# Substitutions in a minibinder against CheX

The target is the chemotaxis protein CheX from Bacillaceae.

Target sequence: MLDSIKQIVPIPYEDVSVPIVQKELSLEYGVLVGVTGSVKGKILYKADADVFGSIGELMFGMALEGEMLKSFSGELGNMLSGGLCTNIFSKGVTIDITAPTIMEGNSTLSGFREAIEVEVTFQNGKKLAVGLMID

Starting minibinder: DEYYNHNTFLKAAGEVFEKNGKKYALMIALYQLRDKKGNPVYQVNIHLFEPLPDGTPVLLLDEARILPGVKTVKAAKKAMDRIGEEVIDAL

Predicted starting complex, target first:
């Protein structure tokens, strides 16, 4: 996962938290991507909306807000999750991703057995948490 | 169905432009996919926005397009540029 973030997100990361096991994941903004194939689960990318906006502005060269920000957030989910799947596929394990779902508002994800959450802090002080939920 | 949906992100391009007095925003992302035989296939995801009278962006086009006959990353990047121009010219 960190390799995919490093390759795609144009902001250098400074710190990575210790993985934390969770029973529920709460967020105000994020992107949910399904994982299918040999492994089934979900990947959650959560951050303040302005974190996604900062990444998108660097990548696309324009300010992102509203529906534009949501469209970019989905594309970022594709980019990050696709990179993970490509790396795993090259090792002979077949997994695939589903279309991303934008999650907005005070949301709580449950119904999974456990999730591992890791928070990445970038050099500009922005934070992105990545949750991996395996069925 | 014909393609694995595990993609490799290749390039992103965006542009804010004006045509016929309206201000638009275009975002295109290029990916490499694999068909069931393992051959590279290229796809662009296109998002085009126009403003409402109050300036709020509205999604006008949301398209995932496979690039038929494109076999290299270099050709895919050129096709991405051409598609961007075609989308702008169609407005």
């Amino acid at each position: 996962m960190l390799d995919s973030i490093k390759q795609i997100v144009p902001i250098p990361y400074e710190d990575v938290s210790v993985p934390i096991v969770q029973k529920e994941l709460s967020l105000e903004y994020g992107v949910l991507v399904g994982v299918t194939g040999s492994v089934k689960g979900k990947i959650l990318y959560k951050a303040d909306a302005d974190v996604f906006g900062s990444i998108g502005e660097l990548m696309f060269g324009m300010a992102l807000e509203g529906e534009m920000l949501k469209s970019f957030s989905g594309e970022l989910g594709n980019m990050l999750s696709g990179g993970l799947c490509t790396n795993i596929f090259s090792k002979g394990v077949t997994i695939d991703i589903t279309a991303p779902t934008i999650m907005e508002g005070n949301s709580t994800l449950s119904g999974f057995r456990e999730a591992i959450e890791v928070e990445v802090t970038f050099q500009n002080g922005k934070k992105l948490a990545v949750g991996l939920m395996i069925d | 169905d014909e393609y694995y949906n595990h993609n490799t992100f290749l390039k992103a391009a965006g542009e804010v432009f004006e045509k016929n007095g309206k201000k638009y925003a275009l975002m295109i992302a290029l990916y490499q996919l694999r068909d069931k035989k393992g051959n590279p296939v290229y796809q662009v995801n296109i998002h085009l926005f126009e403003p409402l009278p109050d300036g709020t962006p509205v999604l006008l086009l949301d398209e995932a397009r496979i690039l038929p006959g494109v076999k290299t990353v270099k050709a895919a990047k050129k096709a991405m540029d051409r598609i961007g121009e075609e989308v702008i010219d169609a407005l």

All structures and binding outcomes here are inferred by computation, and none has been measured.

## Round 1: Y31M

Problem: What happens when Y31M puts a flexible methionine in place of a tyrosine on the binder's second strand?

Solution: Predicted binding is far weaker, and the starting design remains the incumbent, the best so far. Y31 hydrogen-bonds to the side chain and backbone of target E75 and rests against N78 and M79. Methionine has neither hydroxyl nor ring, which may be why the variant cannot be placed reliably.

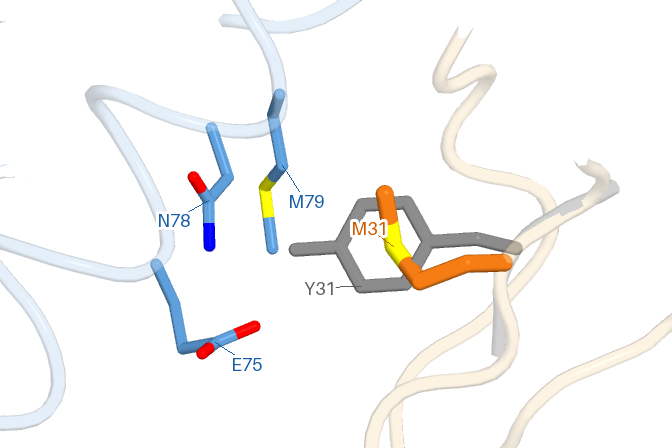
Y31M laid onto the earlier design's pose, with the old side chain gray, the new one orange and target E75, N78 and M79 blue. The close-ups each come from a single predicted structure, whose polar contacts are dashed; the text counts only contacts that most of the models share.

## Round 2: Y31T

Problem: How does Y31T, which offers a hydroxyl on a shorter side chain, compare with the incumbent?

Solution: It ranks lower, so Y31 stays. The model settles on no trustworthy complex. Threonine's hydroxyl lies close to the backbone, probably too close to reach target E75 as tyrosine's does.

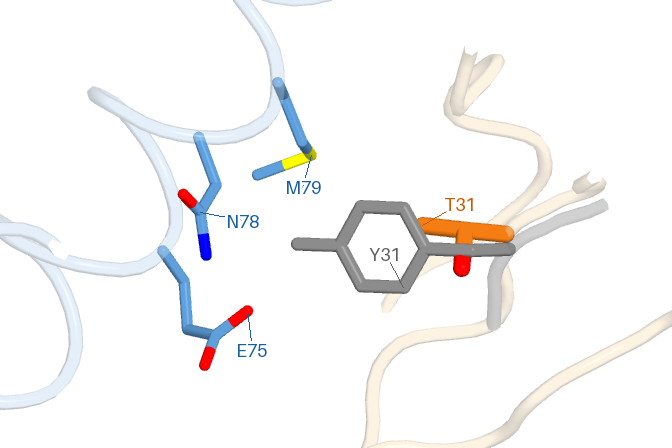
Y31T beside target E75, N78 and M79.

## Round 3: H6E and H47Y

Problem: What follows from replacing two binder histidines, through H6E in a loop and H47Y on the third strand?

Solution: The variant is far less likely to bind, by the model, and is dropped. In the incumbent, H6 only grazes target D96, while H47 lies against target S71 and E75. The variant has no dependable pose, leaving open whether the new charge, the larger ring or both are responsible.

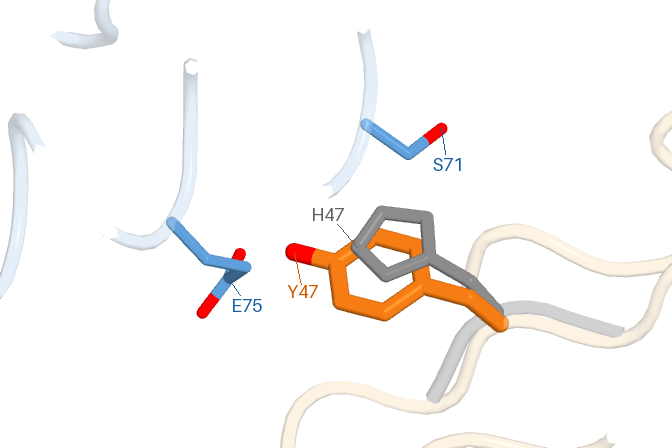
H47Y laid onto the earlier design's pose, near target S71 and E75.

## Round 4: I28M and H47Y

Problem: What if H47Y comes with I28M, on the second strand?

Solution: The ranking is about level, and the incumbent stays. Y47 keeps histidine's packing against target S71 and E75 and adds a hydrogen bond to E75. Binder residue 28 merely brushes target F60 before and after. Tyrosine can thus be accommodated in this setting, though the contacts do not explain the contrast with round 3.

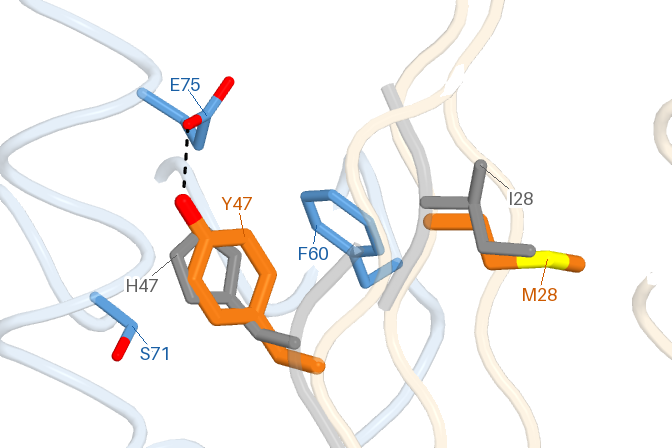
H47Y and I28M with target F60, S71 and E75.

## Round 5: A13P

Problem: How does the binder's first strand respond to A13P?

Solution: The design ranks far lower, and alanine is retained. A13 has only a glancing contact with target F60, yet the variant lacks a credible pose. The cause may lie in the fold, since proline restricts the backbone and lacks the amide hydrogen used in strand pairing.

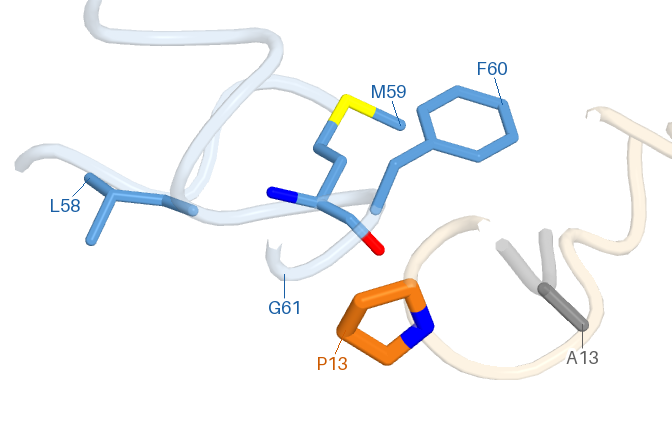
A13P laid onto the earlier design's pose, near target L58, M59, F60 and G61.

## Round 6: G14L

Problem: One position along, G14L adds a side chain where there is none. What is the effect?

Solution: This variant is expected to be a stronger binder and becomes the incumbent. Glycine hardly reaches target F60 and M62, whereas leucine nestles against both and against M68, plausibly burying more of this hydrophobic patch.

Other contacts shift too. Binder F9 trades target M59 for I8, binder M27 trades target F60 and M62 for F72, and binder A29 now meets target E75.

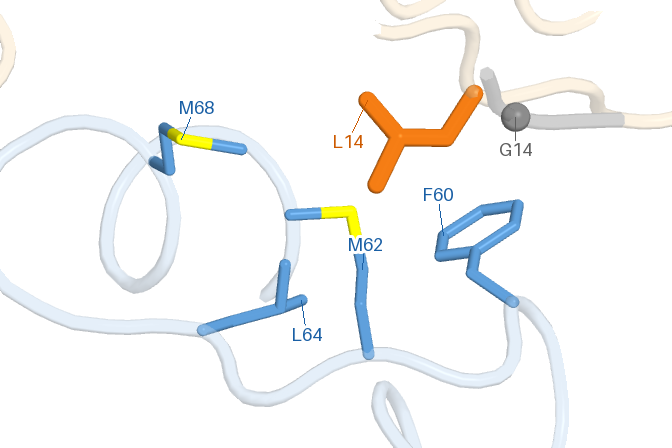
G14L among target F60, M62, L64 and M68.

## Round 7: H6A and A12P

Problem: With L14 in place, how do H6A in the loop and A12P on the first strand fare?

Solution: Predicted binding is weaker, and neither is kept. In the incumbent, H6 lies against target C85 and F89 and hydrogen-bonds to the I95 backbone; A6 just packs against C85 and I97. P12 adds target M59 and M79 to alanine's contact with F60. The lost hydrogen bond or strain from proline could outweigh that extra packing, but the two cannot be separated here.

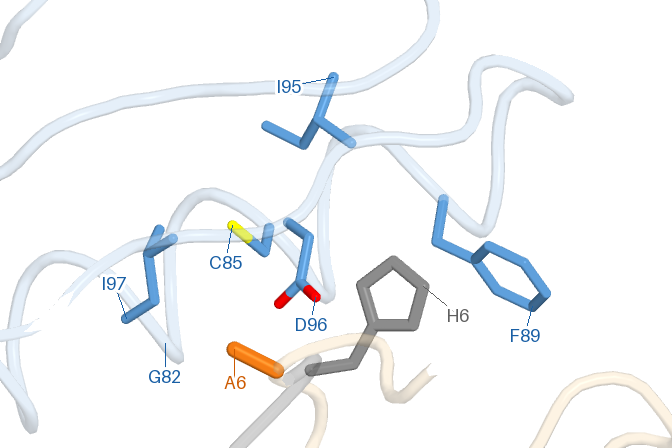
H6A with target G82, C85, F89, I95, D96 and I97.

## Round 8: N45L

Problem: N45L puts a nonpolar residue of similar size on the third strand. Where does it rank?

Solution: Far below the incumbent, which stands. N45 touches target E75 and hydrogen-bonds to it, while the leucine variant yields no reliable complex. Leucine would probably cover the carboxylate without offering it a polar partner.

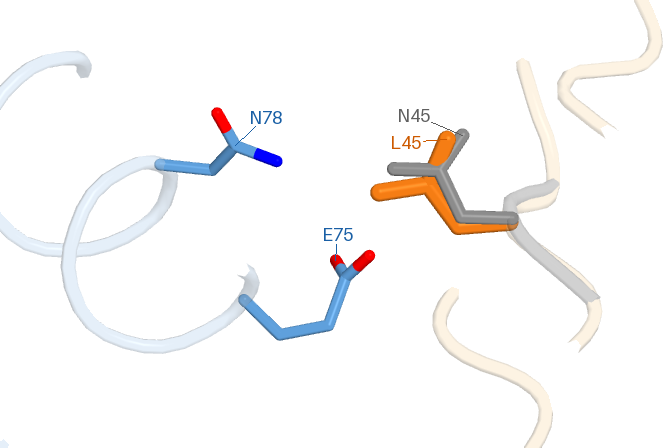
N45L laid onto the earlier design's pose, near target E75 and N78.

## Round 9: Y31F and H47Y

Problem: What if Y31F removes a hydroxyl from the second strand while H47Y adds one to the third?

Solution: By the model, binding is much less likely, and the pair is set aside. Both original residues hydrogen-bond to target E75, and in this incumbent H47 also bonds to target S71. Phenylalanine cannot make Y31's hydrogen bonds, but with two substitutions and an uncertain pose, its share of the decline is unknown.

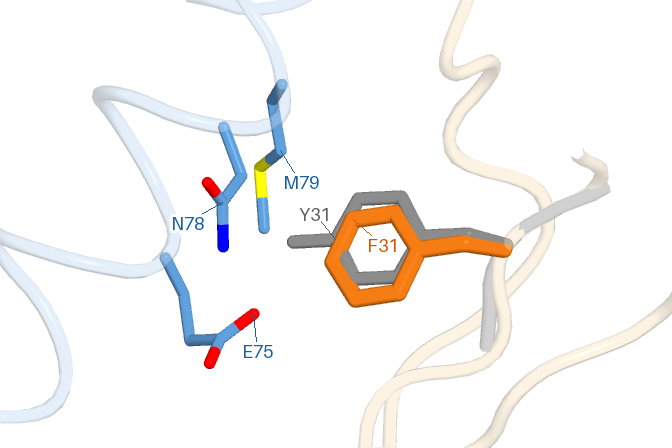
Y31F laid onto the earlier design's pose, near target E75, N78 and M79.

## Round 10: M27Y

Problem: Does the binder gain or lose from M27Y, which adds an aromatic ring to the second strand?

Solution: It is expected to be a far weaker binder, so methionine stays. M27 sits against target F72, and the model cannot position the variant with confidence. A rigid, polar-tipped ring may not fit where a flexible methionine does.

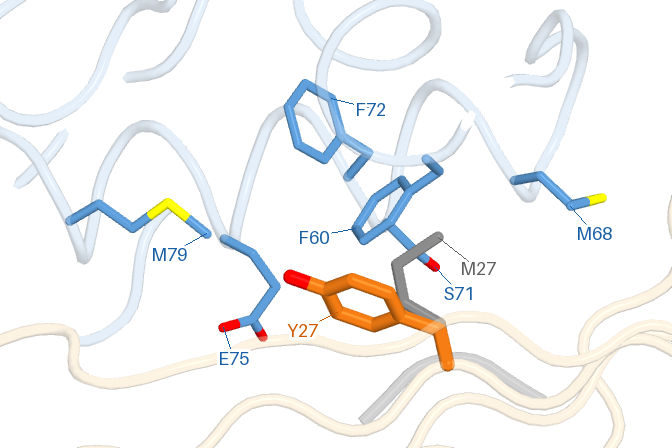
M27Y laid onto the earlier design's pose, among target F60, M68, S71, F72, E75 and M79.

## Round 11: H47Y

Problem: What does H47Y do as the only change to the incumbent?

Solution: It ranks far lower and is not kept. Histidine's hydrogen bonds to target S71 and E75 give way to a complex too uncertain to interpret. Since tyrosine is tolerated in round 4, alongside M28 and G14, its fit seems to depend on the surrounding sequence.

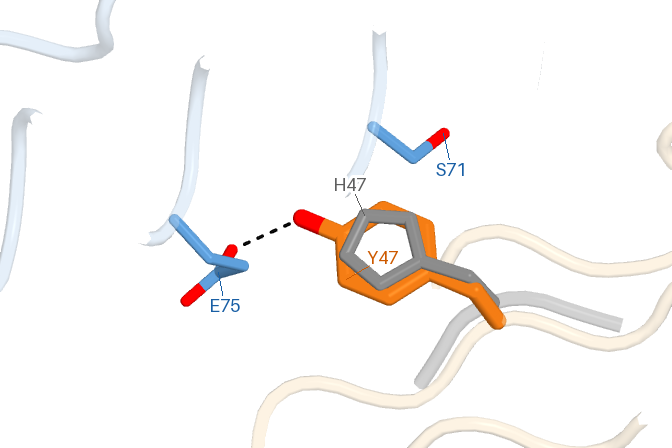
H47Y beside target S71 and E75.

## Round 12: Y4Q and N45H

Problem: How do Y4Q in the loop and N45H on the third strand affect the design?

Solution: Predicted binding is essentially unchanged, and the incumbent holds. Like asparagine, H45 touches and hydrogen-bonds to target E75, suggesting that this position accepts different polar partners for the carboxylate. Q4 exchanges tyrosine's packing against target T94 for faint contact with I95, D96 and I97, and binder H6 leaves target F89.

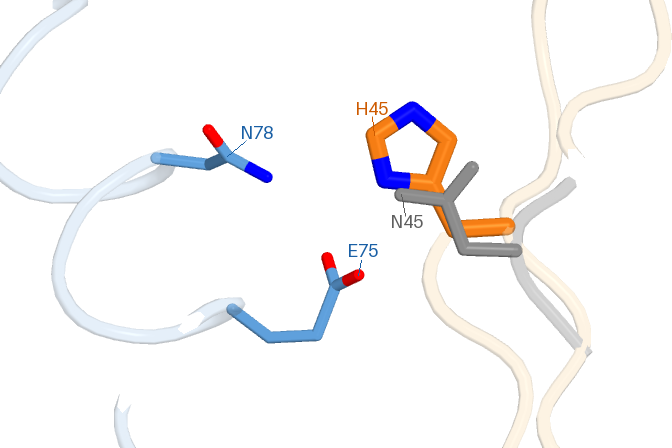
N45H beside target E75 and N78.

## Round 13: N7G and F49Y

Problem: N7G removes a loop side chain, and F49Y adds a hydroxyl on the third strand. What results?

Solution: The pair ranks lower and is discarded. F49 lies against target E67, M68 and S71; Y49 loses E67 and hydrogen-bonds to S71, while binder H47 loses its own bond to that serine. The new bond may therefore be only an exchange. G7 gives up light contacts with target N78 and I97 and could loosen the loop, so either substitution may contribute.

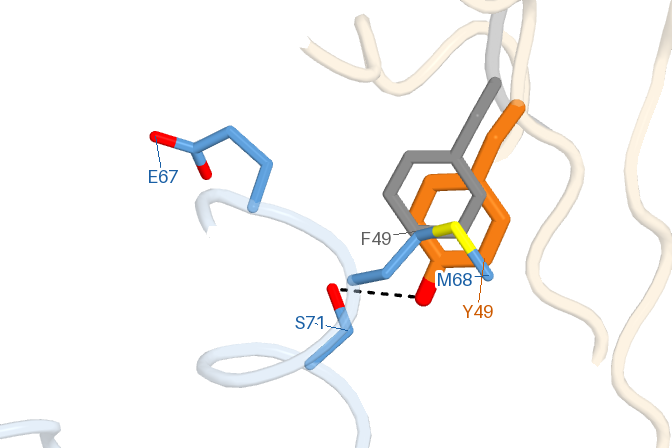
F49Y with target E67, M68 and S71.

## Round 14: I28R and P51L

Problem: What comes of combining I28R on the second strand with P51L on the third?

Solution: Predicted binding is far stronger, and both enter the incumbent. Binder residue 28 has no persistent target contact before or after, and L51 only skims target M68, where proline has no steady contact. Elsewhere, binder M27 gains target S71 and binder P57 gains target G66. These modest changes do not explain so large an effect, and neither substitution can be credited alone.

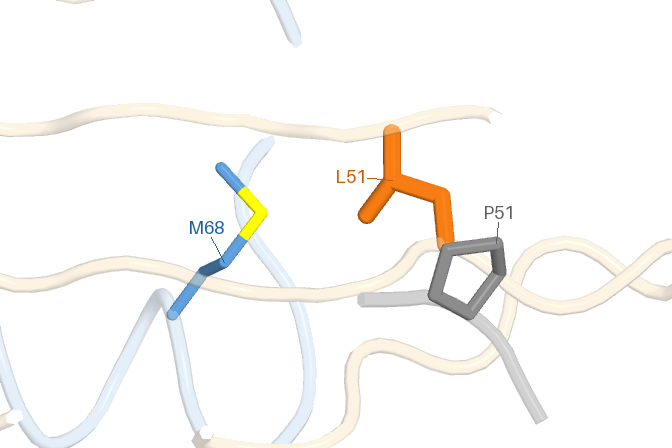
P51L near target M68.

## Round 15: F49S

Problem: How does the new incumbent respond to F49S, a small polar residue on the third strand?

Solution: The model finds it far less likely to bind, so F49 remains. The phenyl ring spans target E67, M68 and S71, and without it no convincing pose emerges. Serine is probably too small to cover this stretch of helix.

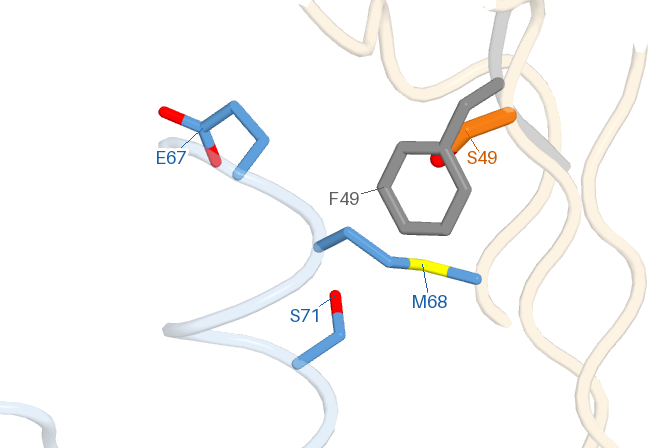
F49S with target E67, M68 and S71.

## Round 16: T8V and L14F

Problem: On the first strand, T8V removes a hydroxyl and L14F enlarges a hydrophobic residue. Which way does the prediction move?

Solution: A weaker binder is expected, and the incumbent is unchanged. F14 keeps leucine's contacts with target F60, M62 and M68 and adds L64, but binder A25 loses target M68. V8 also loses threonine's slight touch on target T86. The larger ring may crowd its neighbours, though its effect is not isolated.

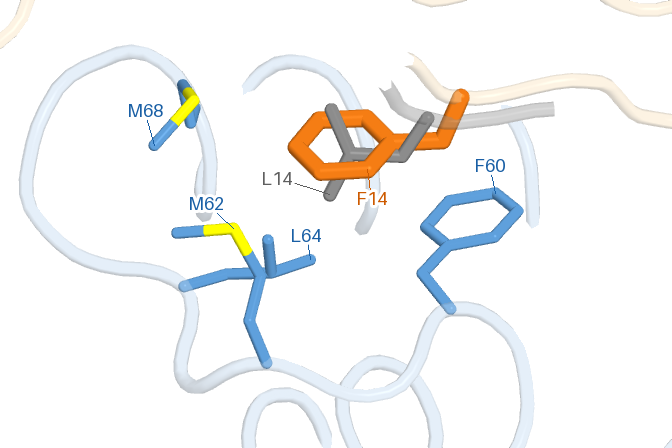
L14F among target F60, M62, L64 and M68.

## Round 17: N45H and H47L

Problem: What happens when N45H and H47L alter the third strand together?

Solution: The variant ranks far lower, and neither is carried forward. H45 preserves the hydrogen bond to target E75, but L47 only packs against target S71, losing histidine's bonds to both residues. Binder Y31 also loses its bond to the E75 backbone. Because N45H is tolerated in round 12, H47L is the likelier cause, although it is not tested alone.

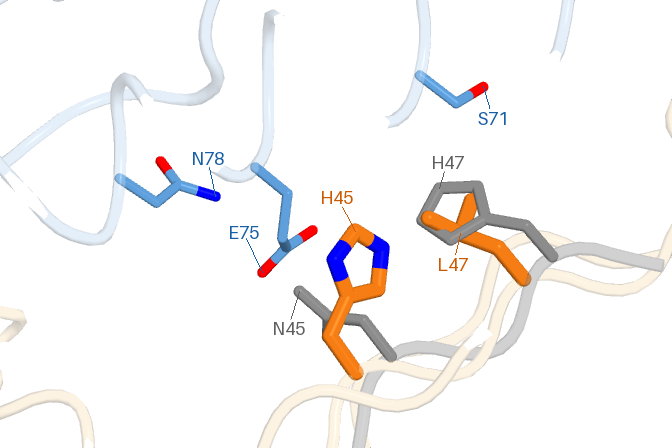
H47L and N45H with target S71, E75 and N78.

## Round 18: A29F and N45R

Problem: A29F on the second strand and N45R on the third both add bulk. How does the pair fare?

Solution: It is more likely to bind, by the model, and becomes the incumbent. A29 meets only target E75, whereas F29 also reaches F60, F72 and M79. R45 replaces asparagine's hydrogen bond to target E75 with a salt bridge. Binder M27 regains target F60 while leaving S71, and binder Y4 and N7 gain contacts with target F89 and N78, respectively. Fuller hydrophobic packing and charge pairing could each contribute.

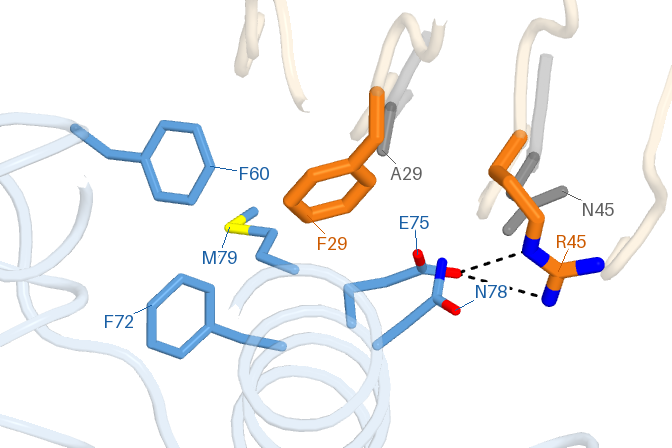
A29F and N45R with target F60, F72, E75, N78 and M79.

## The resulting design

The best design overall carries G14L, I28R, A29F, N45R and P51L. It ranks far higher than the start, and its interface is predicted with confidence.

Final sequence: DEYYNHNTFLKAALEVFEKNGKKYALMRFLYQLRDKKGNPVYQVRIHLFELLPDGTPVLLLDEARILPGVKTVKAAKKAMDRIGEEVIDAL

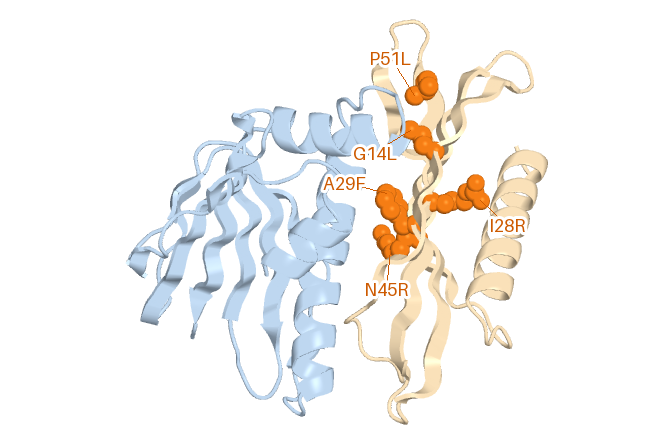
The whole final complex, with the target pale blue, the binder pale orange and side chains that differ from the start as orange spheres.

## What CheX wants from a binder

The predictions favor polar partners around target E75: tyrosine at binder position 31, histidine at 47, which also bonds to target S71, and a hydrogen-bond donor at 45, arginine in the best design. Every variant with a nonpolar replacement at one of these positions ranks far lower.

They also favor hydrophobic cover over target F60, M62, M68, F72 and M79, supplied chiefly by binder F9, L14, M27, F29 and F49. The binder loop from Y4 to N7 adds packing and hydrogen bonds around target T86, F89 and D96. Binder R28 and L51 are favored as a pair, for reasons the contacts leave open.

By the model, the things to avoid are serine at binder position 49, threonine at 31, tyrosine at 27 and, in most settings, at 47, and proline in the first strand, especially at 13. Extra contacts alone are a poor guide, since the variants carrying P12 or F14 touch more target residues at those positions and still rank lower.